# Mutational analysis of a minibinder against an Allochromatium prepilin-type protein

The surface covered by the binder was centred on an exposed β-strand of the target, a prepilin-type N-terminal cleavage/methylation domain-containing protein from Allochromatium. This strand offered backbone hydrogen-bonding groups, arginines and leucines, and was bordered by a neighbouring strand and loops. All structures and binding effects described here were computed, and none was measured in the laboratory.

Target sequence: MRRTTFDQGRRRDQRGFSLNEALISLTVLTSGLLTLAQFQGDLHENRRQTKAQTTAINLVLDKVEELRDLAAGGETLQDGEDIAAERPGDSTRFARSWTIRPGAQSGVDEVRVVARWEGAGGELRTTGLRTLIAP

Starting binder sequence: MEVYVFNFESDDEEELLDKIYDELKPIAVKYNLGLTILYDDDGNYFVSLLPFDEDDEDAPDNVVAILIKDGDAVTVVVIIN

This is the structural model for those sequences.
């Protein structure tokens, strides 16, 4: 190099730029989470129900992805059930169950995944998904 | 462009789900699409028809599924390009 004014000598340790981007990203994320926490404190039970509903949907989709990965690996899908949570230590627990049936097309399975949890008032809440999985 | 319209009525959510699934399954088979129905216990439904493989050259260019619920009555519109 002899282009003294240009970025050729600017190949610096990526740690410097990566740290600044990480700090900015963390600051934005932290501010967003604090705002959300404040709104949670101001809202009555309907906001908690909406968050639990979103978590249940994600847990159902997560199981579908696991089943798709198993089918792609050549495994025969089986019915099952488990207990899941958004985070370890969360008070809300989700009972997941899934059932597998042969589909109309050869090699395609009809899959139903259901998540159940107890709402804040003690009522049973349910979210489910029916889909087709091909190997 | 093909358009399919289905009308269902049921006060039993499990029966309604079965009807929606059974009516859409032939379309999914005809176009080799994955049918997904996501539902909750508040009567909300989401319907998706997507190719199993995005590299499938025989798959439609665009598929739109719209579900409209009015009390016990449900209309599903599927548009295939």
């Amino acid at each position: 190099m002899r282009r003294t004014t240009f970025d050729q000598g600017r190949r610096r340790d990526q740690r410097g730029f990566s740290l600044n981007e990480a700090l900015i990203s963390l600051t934005v994320l932290t501010s967003g989470l604090l705002t959300l926490a404040q709104f949670q404190g101001d809202l009555h039970e309907n906001r908690r129900q909406t968050k639990a509903q979103t978590t249940a949907i994600n847990l159902v989709l997560d199981k579908v992805e696991e089943l798709r990965d198993l089918a792609a690996g050549g495994e025969t899908l089986q019915d099952g059930e488990d207990i899941a949570a958004e985070r370890p230590g969360d008070s809300t627990r989700f009972a997941r169950s899934w059932t597998i049936r042969p589909g109309a097309q050869s090699g395609v399975d009809e899959v139903r995944v259901v998540a159940r949890w107890e709402g804040a008032g003690g009522e049973l809440r349910t979210t489910g998904l029916r889909t087709l999985i091909a190997p | 462009m093909e358009v399919y319209v289905f009308n269902f009525e049921s006060d039993d959510e499990e029966e309604l789900l079965d009807k929606i699934y059974d009516e859409l399954k032939p379309i999914a088979v005809k176009y080799n699409l994955g049918l997904t129905i996501l539902y909750d216990d508040d009567g909300n439904y989401f319907v998706s028809l997507l190719p199993f493989d995005e590299d499938d050259e025989d798959a439609p260019d665009n598929v739109v599924a719209i579900l409209i619920k009015d009390g016990d009555a449900v209309t599903v519109v599927v548009i295939i390009n």

The binder had 81 residues, so all residues numbered above 100 are the target's. Lower numbers refer to the binder unless stated otherwise.

In the starting model, the binder's second strand and the following loop paired with the target backbone, matching Leu35 with Leu132, Ile37 with Arg130, Tyr39 with Gly128 and Asp41 with Thr126. Asp41 and Asp42 formed salt bridges with Arg125. The first helix lay alongside, with salt bridges from Glu14 to Arg112, Asp18 to Arg130 and Lys25 to Glu110, while Phe52 rested on Val108, Leu132 and Ala134.

Each variant was made from, and compared with, the best design available at that point, called the parent.

## The binder's first and second strands

With Gly34 mutated to Ser, the binder was predicted to rank above the starting design. Gly34, in the second strand, had only grazed Leu132, whereas serine donated a hydrogen bond to that residue's backbone. The binder also shifted, gaining a backbone hydrogen bond between Ala28 and Gln105 and losing the packing of Tyr21 on Arg130. The small hydroxyl side chain probably helped secure this end of the strand pairing. Ser34 was carried forward.

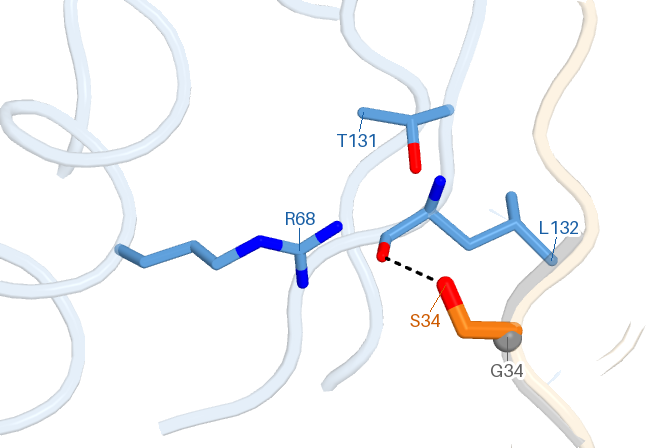
Gly34 to Ser near target Arg68, Thr131 and Leu132, with the old side chain in gray, the new one in orange and target residues in blue. Here and below, any dashes link polar atoms that lie close in one sampled model; some don't hold up in repeat predictions, and the text doesn't count them.

Glu2 to Asp was likely neutral for binding relative to the parent. Neither residue held a steady target contact from this first-strand position, and the charge was conserved. A shift in pose restored Tyr21 packing on Arg130 at the expense of the Ala28 bond to Gln105. Glu2 was retained.

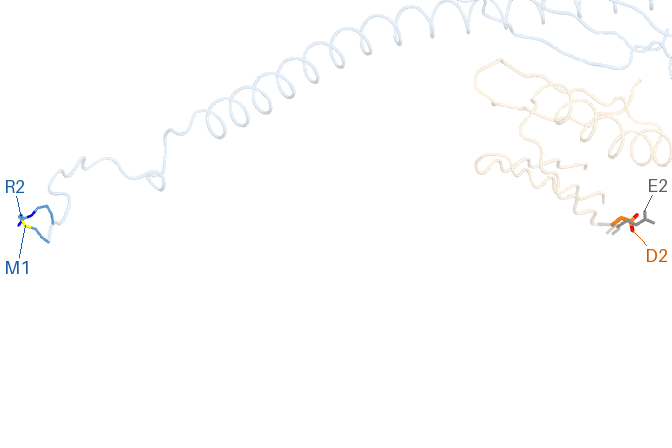
Glu2 to Asp, with target Met1 and Arg2.

## The first helix and the sheet beneath it

For Glu14 to Asp, the computed verdict on binding was neutral. The shorter side chain gave up the salt bridge from the helix to Arg112, and as the binder moved, Tyr39 lost its hydrogen bond to the same arginine while Tyr21 regained Arg130. The Arg112 contacts therefore appeared dispensable, as exposed polar interactions competing with water often are. The parent was kept.

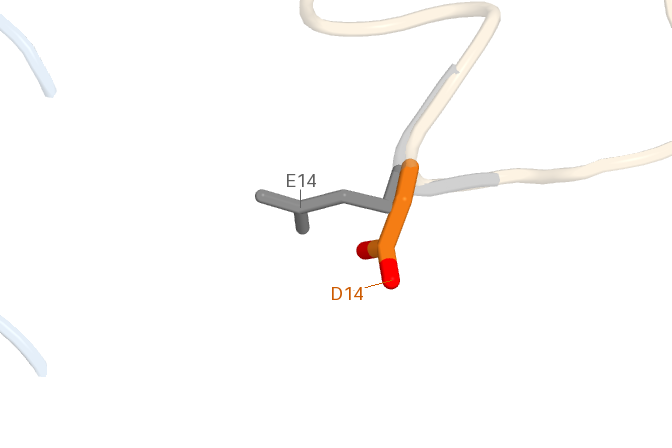
Glu14 to Asp, with no target residue close enough to be drawn.

Once Phe6 to Leu, Lys25 to Glu and Pro26 to Lys were in the sequence together, predicted affinity was higher. Position 6 in the first strand and position 26 in the helix had no steady target contact before or after. Lys25 had paired with Glu110, whereas Glu25 packed on Ala104 and hydrogen-bonded to its backbone.

In the adjusted pose, Tyr21 packed on Arg130 and Leu35 gained a backbone hydrogen bond with Thr131. Hydrogen bonds from Tyr21 to Glu110, Ala28 to Gln105 and Tyr39 to Arg112 were lost. The new loop contact may have helped, as may removing a proline from the helix, but the contributions could not be separated. All three mutations entered the parent.

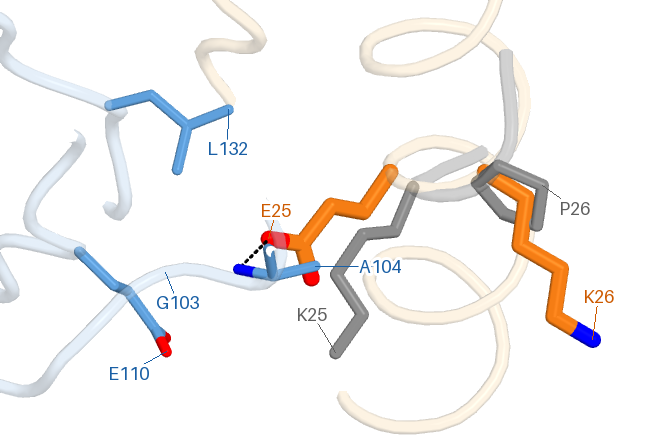
Lys25 to Glu and Pro26 to Lys, with target Gly103, Ala104, Glu110 and Leu132.

## The paired strand and nearby loops

The Tyr39 to Trp variant likely ranked below the parent as a binder. Tyr39, in the paired strand, had packed on Gly128 and Leu129. Tryptophan kept the backbone pairing with Gly128, added a backbone hydrogen bond with Thr127 and spread over Val114, Thr126 and Thr127, but left Leu129. The binder shifted, separating Leu17 from Arg130 and Leu35's packing from Leu132, and bringing Glu25 near the like-charged Glu110. The larger ring seemed to gain local contact at a cost to the wider fit, and it was not adopted.

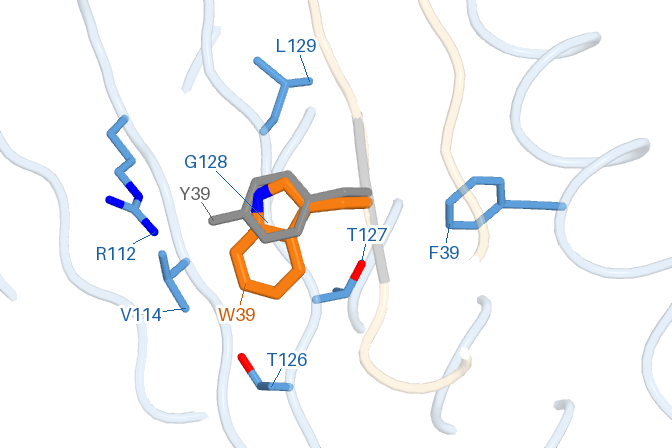
Tyr39 to Trp, with target residues including Val114, Thr126, Thr127, Gly128 and Leu129.

Leu33 to Met was predicted to have little effect on binding. In the loop leading into the paired strand, both hydrophobic side chains made only marginal contact with Leu132. The exchange offered the target nothing new, and Leu33 remained.

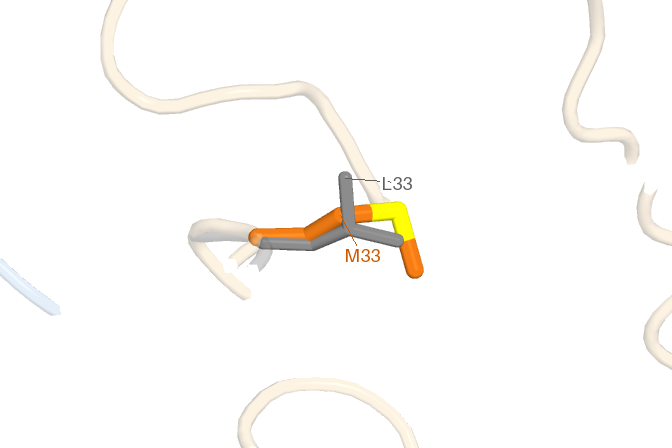
Leu33 to Met, with no target residue within drawing range.

Phe52 to Tyr was judged stabilizing for the modelled complex. Both rings, presented from the loop after the third strand, packed on Val108, Leu132 and Ala134. The added hydroxyl had no identified partner, so the contacts did not explain the gain. Tyr52 was carried forward.

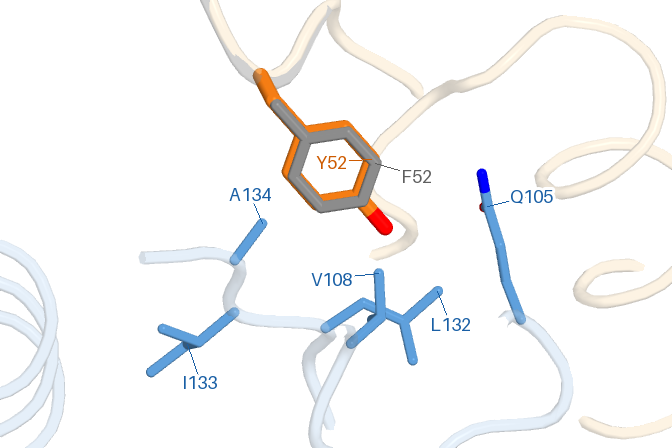
Phe52 to Tyr beside target Val108, Leu132 and Ala134.

With Glu14 to Phe, Asn44 to Met and Tyr52 to Glu combined, expected affinity fell sharply. No reliable binding arrangement emerged, so the new contacts could not be described. In the parent, Glu14 no longer had a steady partner, Asn44 in the third strand packed on the target's Phe39, and Tyr52 covered its hydrophobic patch. Placing a carboxylate on that patch was a plausible cause, although it was not tested alone. The variant was discarded.

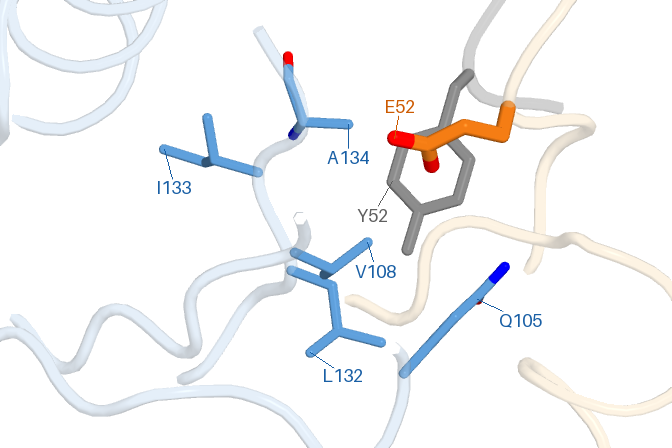
Tyr52 to Glu, laid onto the parent's pose near target Val108, Leu132 and Ala134.

Carrying Ser34 to Val, the binder was predicted to rank below the parent. Valine packed on Leu132 but could not reproduce the serine's hydrogen bond to its backbone. Asn32 also lost its bond to Gln105, Leu35 its packing on Leu132, and Tyr52 its packing on Val108. Together with the earlier glycine comparison, this suggested that the site favored a small hydrogen-bond donor over simple added bulk. Ser34 was kept.

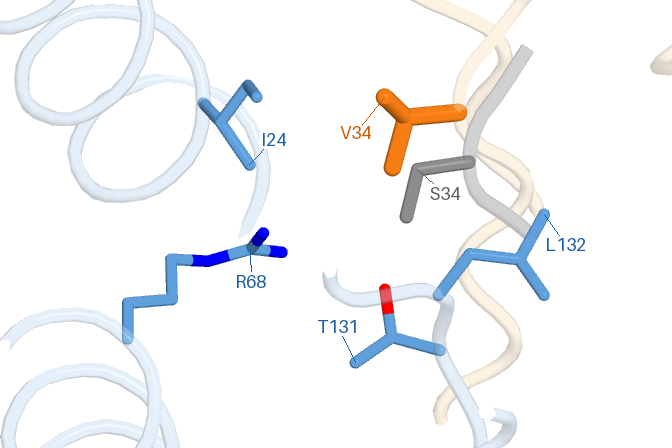
Ser34 to Val, with target Ile24, Arg68, Thr131 and Leu132.

The combination of Asp41 to Phe, Asp42 to Phe and Leu50 to Phe was likely detrimental to binding. It removed the loop's salt bridges to Arg125 and the hydrogen bonds from Asp41 to the Thr126 backbone. Phe41 instead packed on Trp117 and Arg125 and made a backbone hydrogen bond with target Gln53, against which Phe42 also packed.

In the third strand, position 50 exchanged a faint contact with target Val28 for equally faint ones with target Arg68 and Thr131. Tyr39 moved from Leu129 to Thr127 as the pose changed. Aromatic packing apparently did not make up for the lost polar network, though no single mutation could be blamed. None was retained.

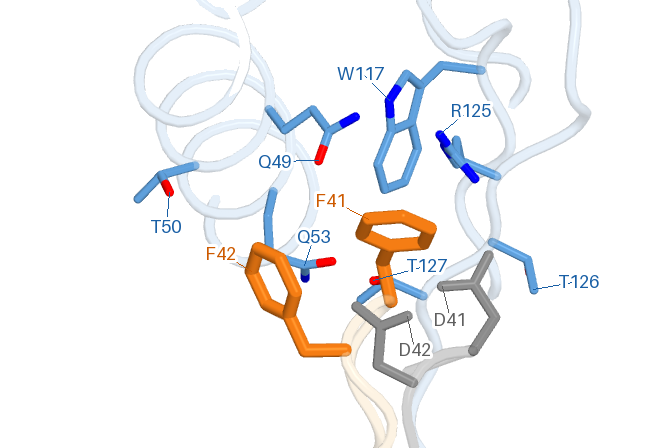
Asp41 to Phe and Asp42 to Phe, with target residues including Gln53, Trp117, Arg125 and Thr126.

## The binder's third strand

For Asn44 to Val, Val47 to His and Val64 to Asn together, the computed verdict was destabilizing for binding. Val44 lacked the asparagine's contact with target Phe39. Position 47, and position 64 in the fourth strand, had no steady target contact in either form. The binder shifted so that Asp40 packed on Thr127 and Asp42 lost its salt bridge with Arg125. Replacing two strand-favoring valines with polar residues may also have disturbed the binder's own sheet. The parent was unchanged.

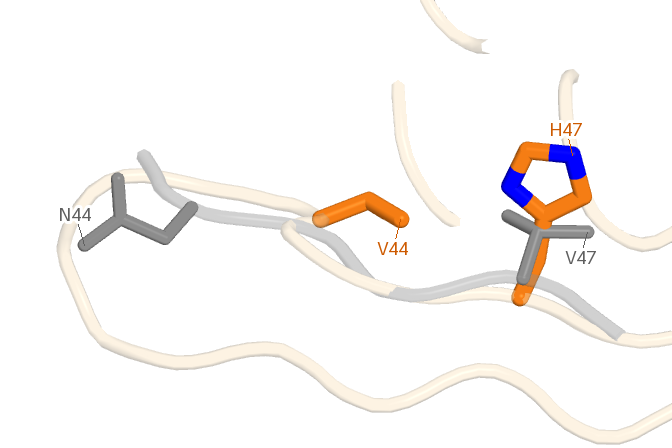
Asn44 to Val and Val47 to His, with no target residue near enough to be shown.

Once Val47 was changed to Tyr, predicted affinity was much lower. Neither side chain engaged the target, yet the pose moved and Leu17 lost its packing on Arg130. An indirect effect was likely: a large ring on the sheet could have upset the seating of the first helix. The mutation was rejected.

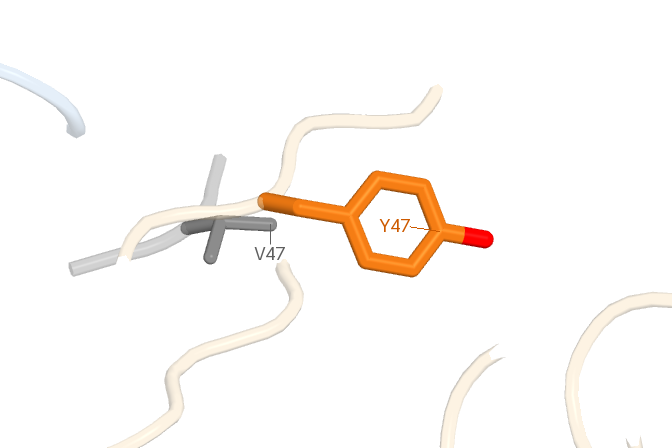
Val47 to Tyr, with no target residue close enough to be drawn.

With Val47 to His alone, the binder likely ranked far below the parent. Histidine also made no steady target contact, and Leu17 again lost Arg130. The shared result suggested that this position needed a compact hydrophobic residue to support the fold, and Val47 was kept. The contacts did not explain why the earlier triple variant containing His47 suffered less.

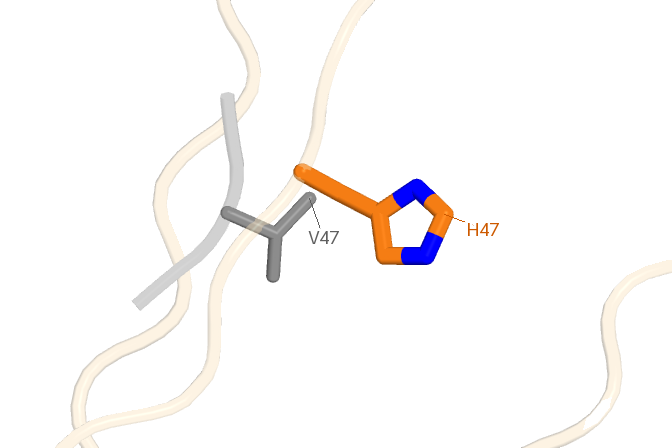
Val47 to His, with no target residue within drawing range.

Phe46 to Tyr was likely neutral for binding relative to the parent. Phe46 had packed on Gly32 of the target, whereas tyrosine held no steady contact in the shifted pose. That peripheral contact appeared to contribute little. Phe46 stayed in place.

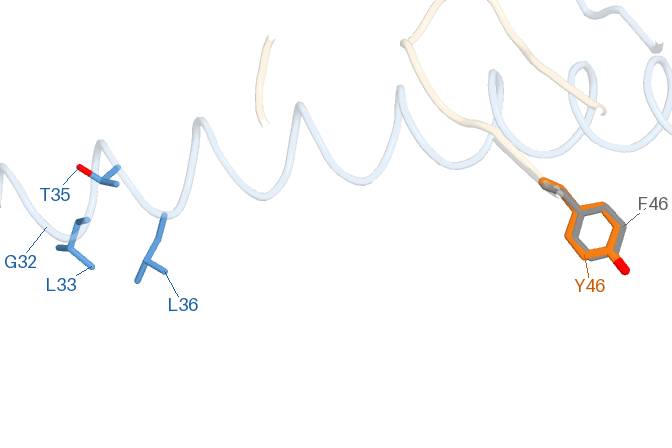
Phe46 to Tyr near target Gly32, Leu33, Thr35 and Leu36.

## The loops and helix flanking the paired strand

Leu33 to Glu, Tyr39 to Phe and Glu54 to Gln were together predicted to be strongly destabilizing for binding. The complex could not be modelled with confidence. In the parent, Leu33 had brushed Leu132, Tyr39 had paired with Gly128 and packed on it and Leu129, and the loop residue Glu54 had no steady partner. The new charge at position 33 was the most drastic chemical change and may have disrupted the approach to the paired strand, but this was not isolated. All three were discarded.

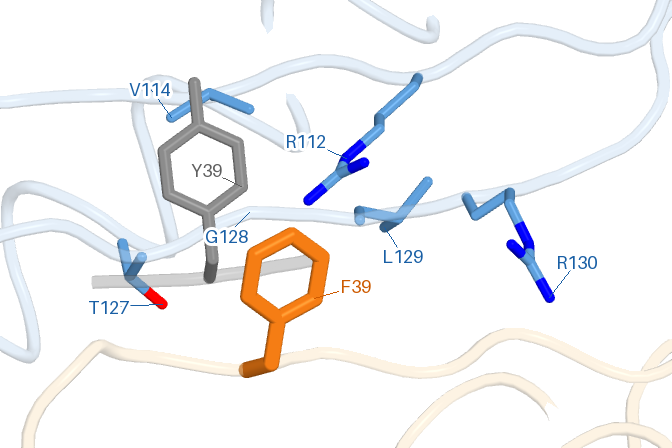
Tyr39 to Phe, with target residues including Arg112, Val114, Gly128 and Leu129.

After Asp42 was mutated to Tyr, expected affinity was essentially unchanged. The loop's aspartate had formed a salt bridge with Arg125. With some movement of the binder, tyrosine packed on and hydrogen-bonded to the same arginine. A negative charge thus seemed unnecessary here when the replacement still engaged Arg125. Asp42 was retained.

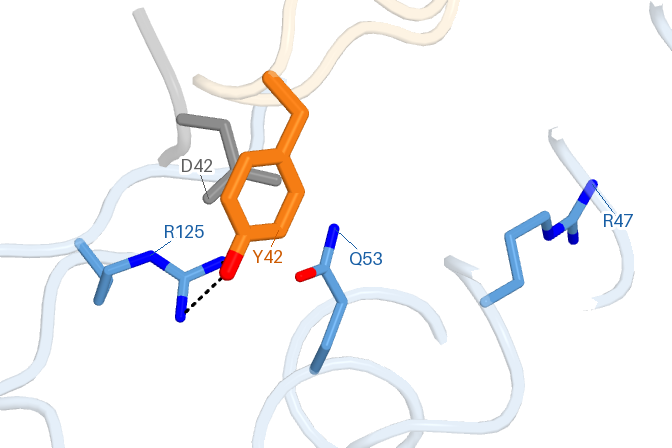
Asp42 to Tyr, with target Arg47, Gln53 and Arg125.

With Tyr21 mutated to Trp, the binder was predicted to outrank the parent. Tyr21, in the first helix, had packed on Glu110 and Arg130. Tryptophan kept those contacts, extended onto Thr131 and Leu132, and hydrogen-bonded to Glu110. Its broad ring and NH donor appeared well suited to a site that mixed nonpolar surface with a carboxylate, enough to offset a shift that brought Glu25 close to Glu110. Trp21 entered the parent.

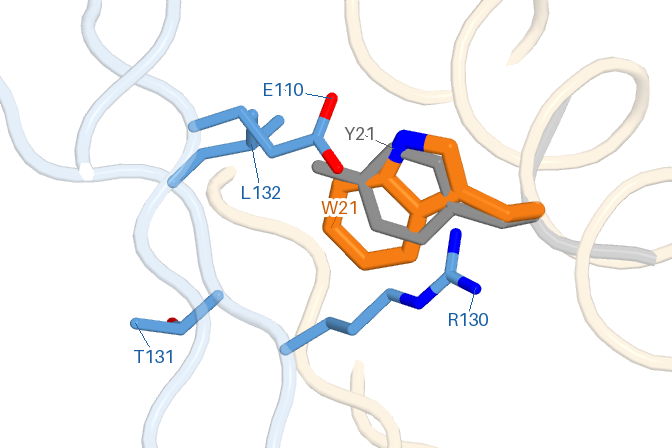
Tyr21 to Trp against target Glu110, Arg130, Thr131 and Leu132.

The reversion of Tyr52 to Phe was likely neutral for binding in this parent. The ring still covered Val108, Leu132 and Ala134, although Glu25 lost its packing on Leu132. The earlier advantage of tyrosine may therefore have depended on the surrounding sequence, and it did not establish a requirement for the hydroxyl. Tyr52 was kept.

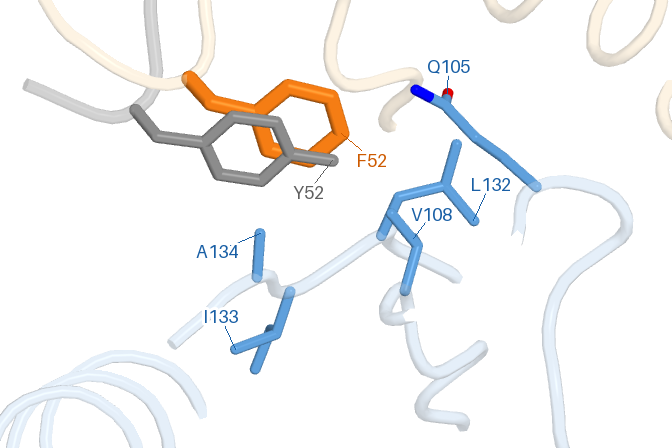
Tyr52 to Phe beside target Val108, Leu132 and Ala134.

## The assembled interface

The best design overall carried Phe6 to Leu, Tyr21 to Trp, Lys25 to Glu, Pro26 to Lys, Gly34 to Ser and Phe52 to Tyr. It was predicted to bind far better than the starting design, and its interface was modelled with confidence.

Final binder sequence: MEVYVLNFESDDEEELLDKIWDELEKIAVKYNLSLTILYDDDGNYFVSLLPYDEDDEDAPDNVVAILIKDGDAVTVVVIIN

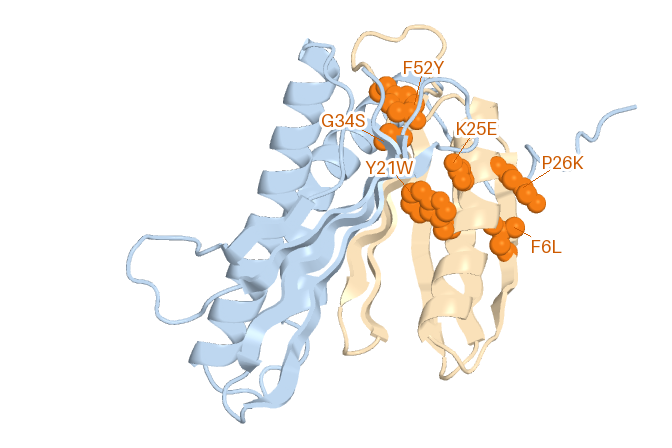
The final complex, with the target in pale blue, the binder in pale orange and side chains that differ from the start as orange spheres.

## What the target wants from a binder

The predictions favored a binder built on backbone pairing with the target strand from Thr126 to Leu132, through positions 35, 37, 39 and 41. Thr36 and Leu38 supported this pairing by packing on Leu129. At one end, a small hydroxyl side chain at position 34 bonded to the Leu132 backbone, and an aromatic ring at position 52, either Tyr or Phe, covered Val108, Leu132 and Ala134. At the other, Asp41 engaged Arg125 and Thr126, while position 42 could meet Arg125 with either Asp or Tyr.

On the helix, the predictions favored tryptophan at position 21, spanning Glu110 and Arg130 to Leu132, with Leu17 and Asp18 also holding Arg130. Glu25 against Ala104 belonged to a favorable set of mutations, though its own contribution remained unknown. The salt bridge to Arg112 appeared optional.

The models disfavored valine at position 34, tryptophan at position 39, and tyrosine or histidine in place of Val47, even though that residue had no steady target contact. Combinations that put a negative charge at position 33 or 52, or replaced both loop aspartates with phenylalanine, also fared poorly. Added bulk was favored where it extended the existing interface, and disfavored where it displaced the contacts around it.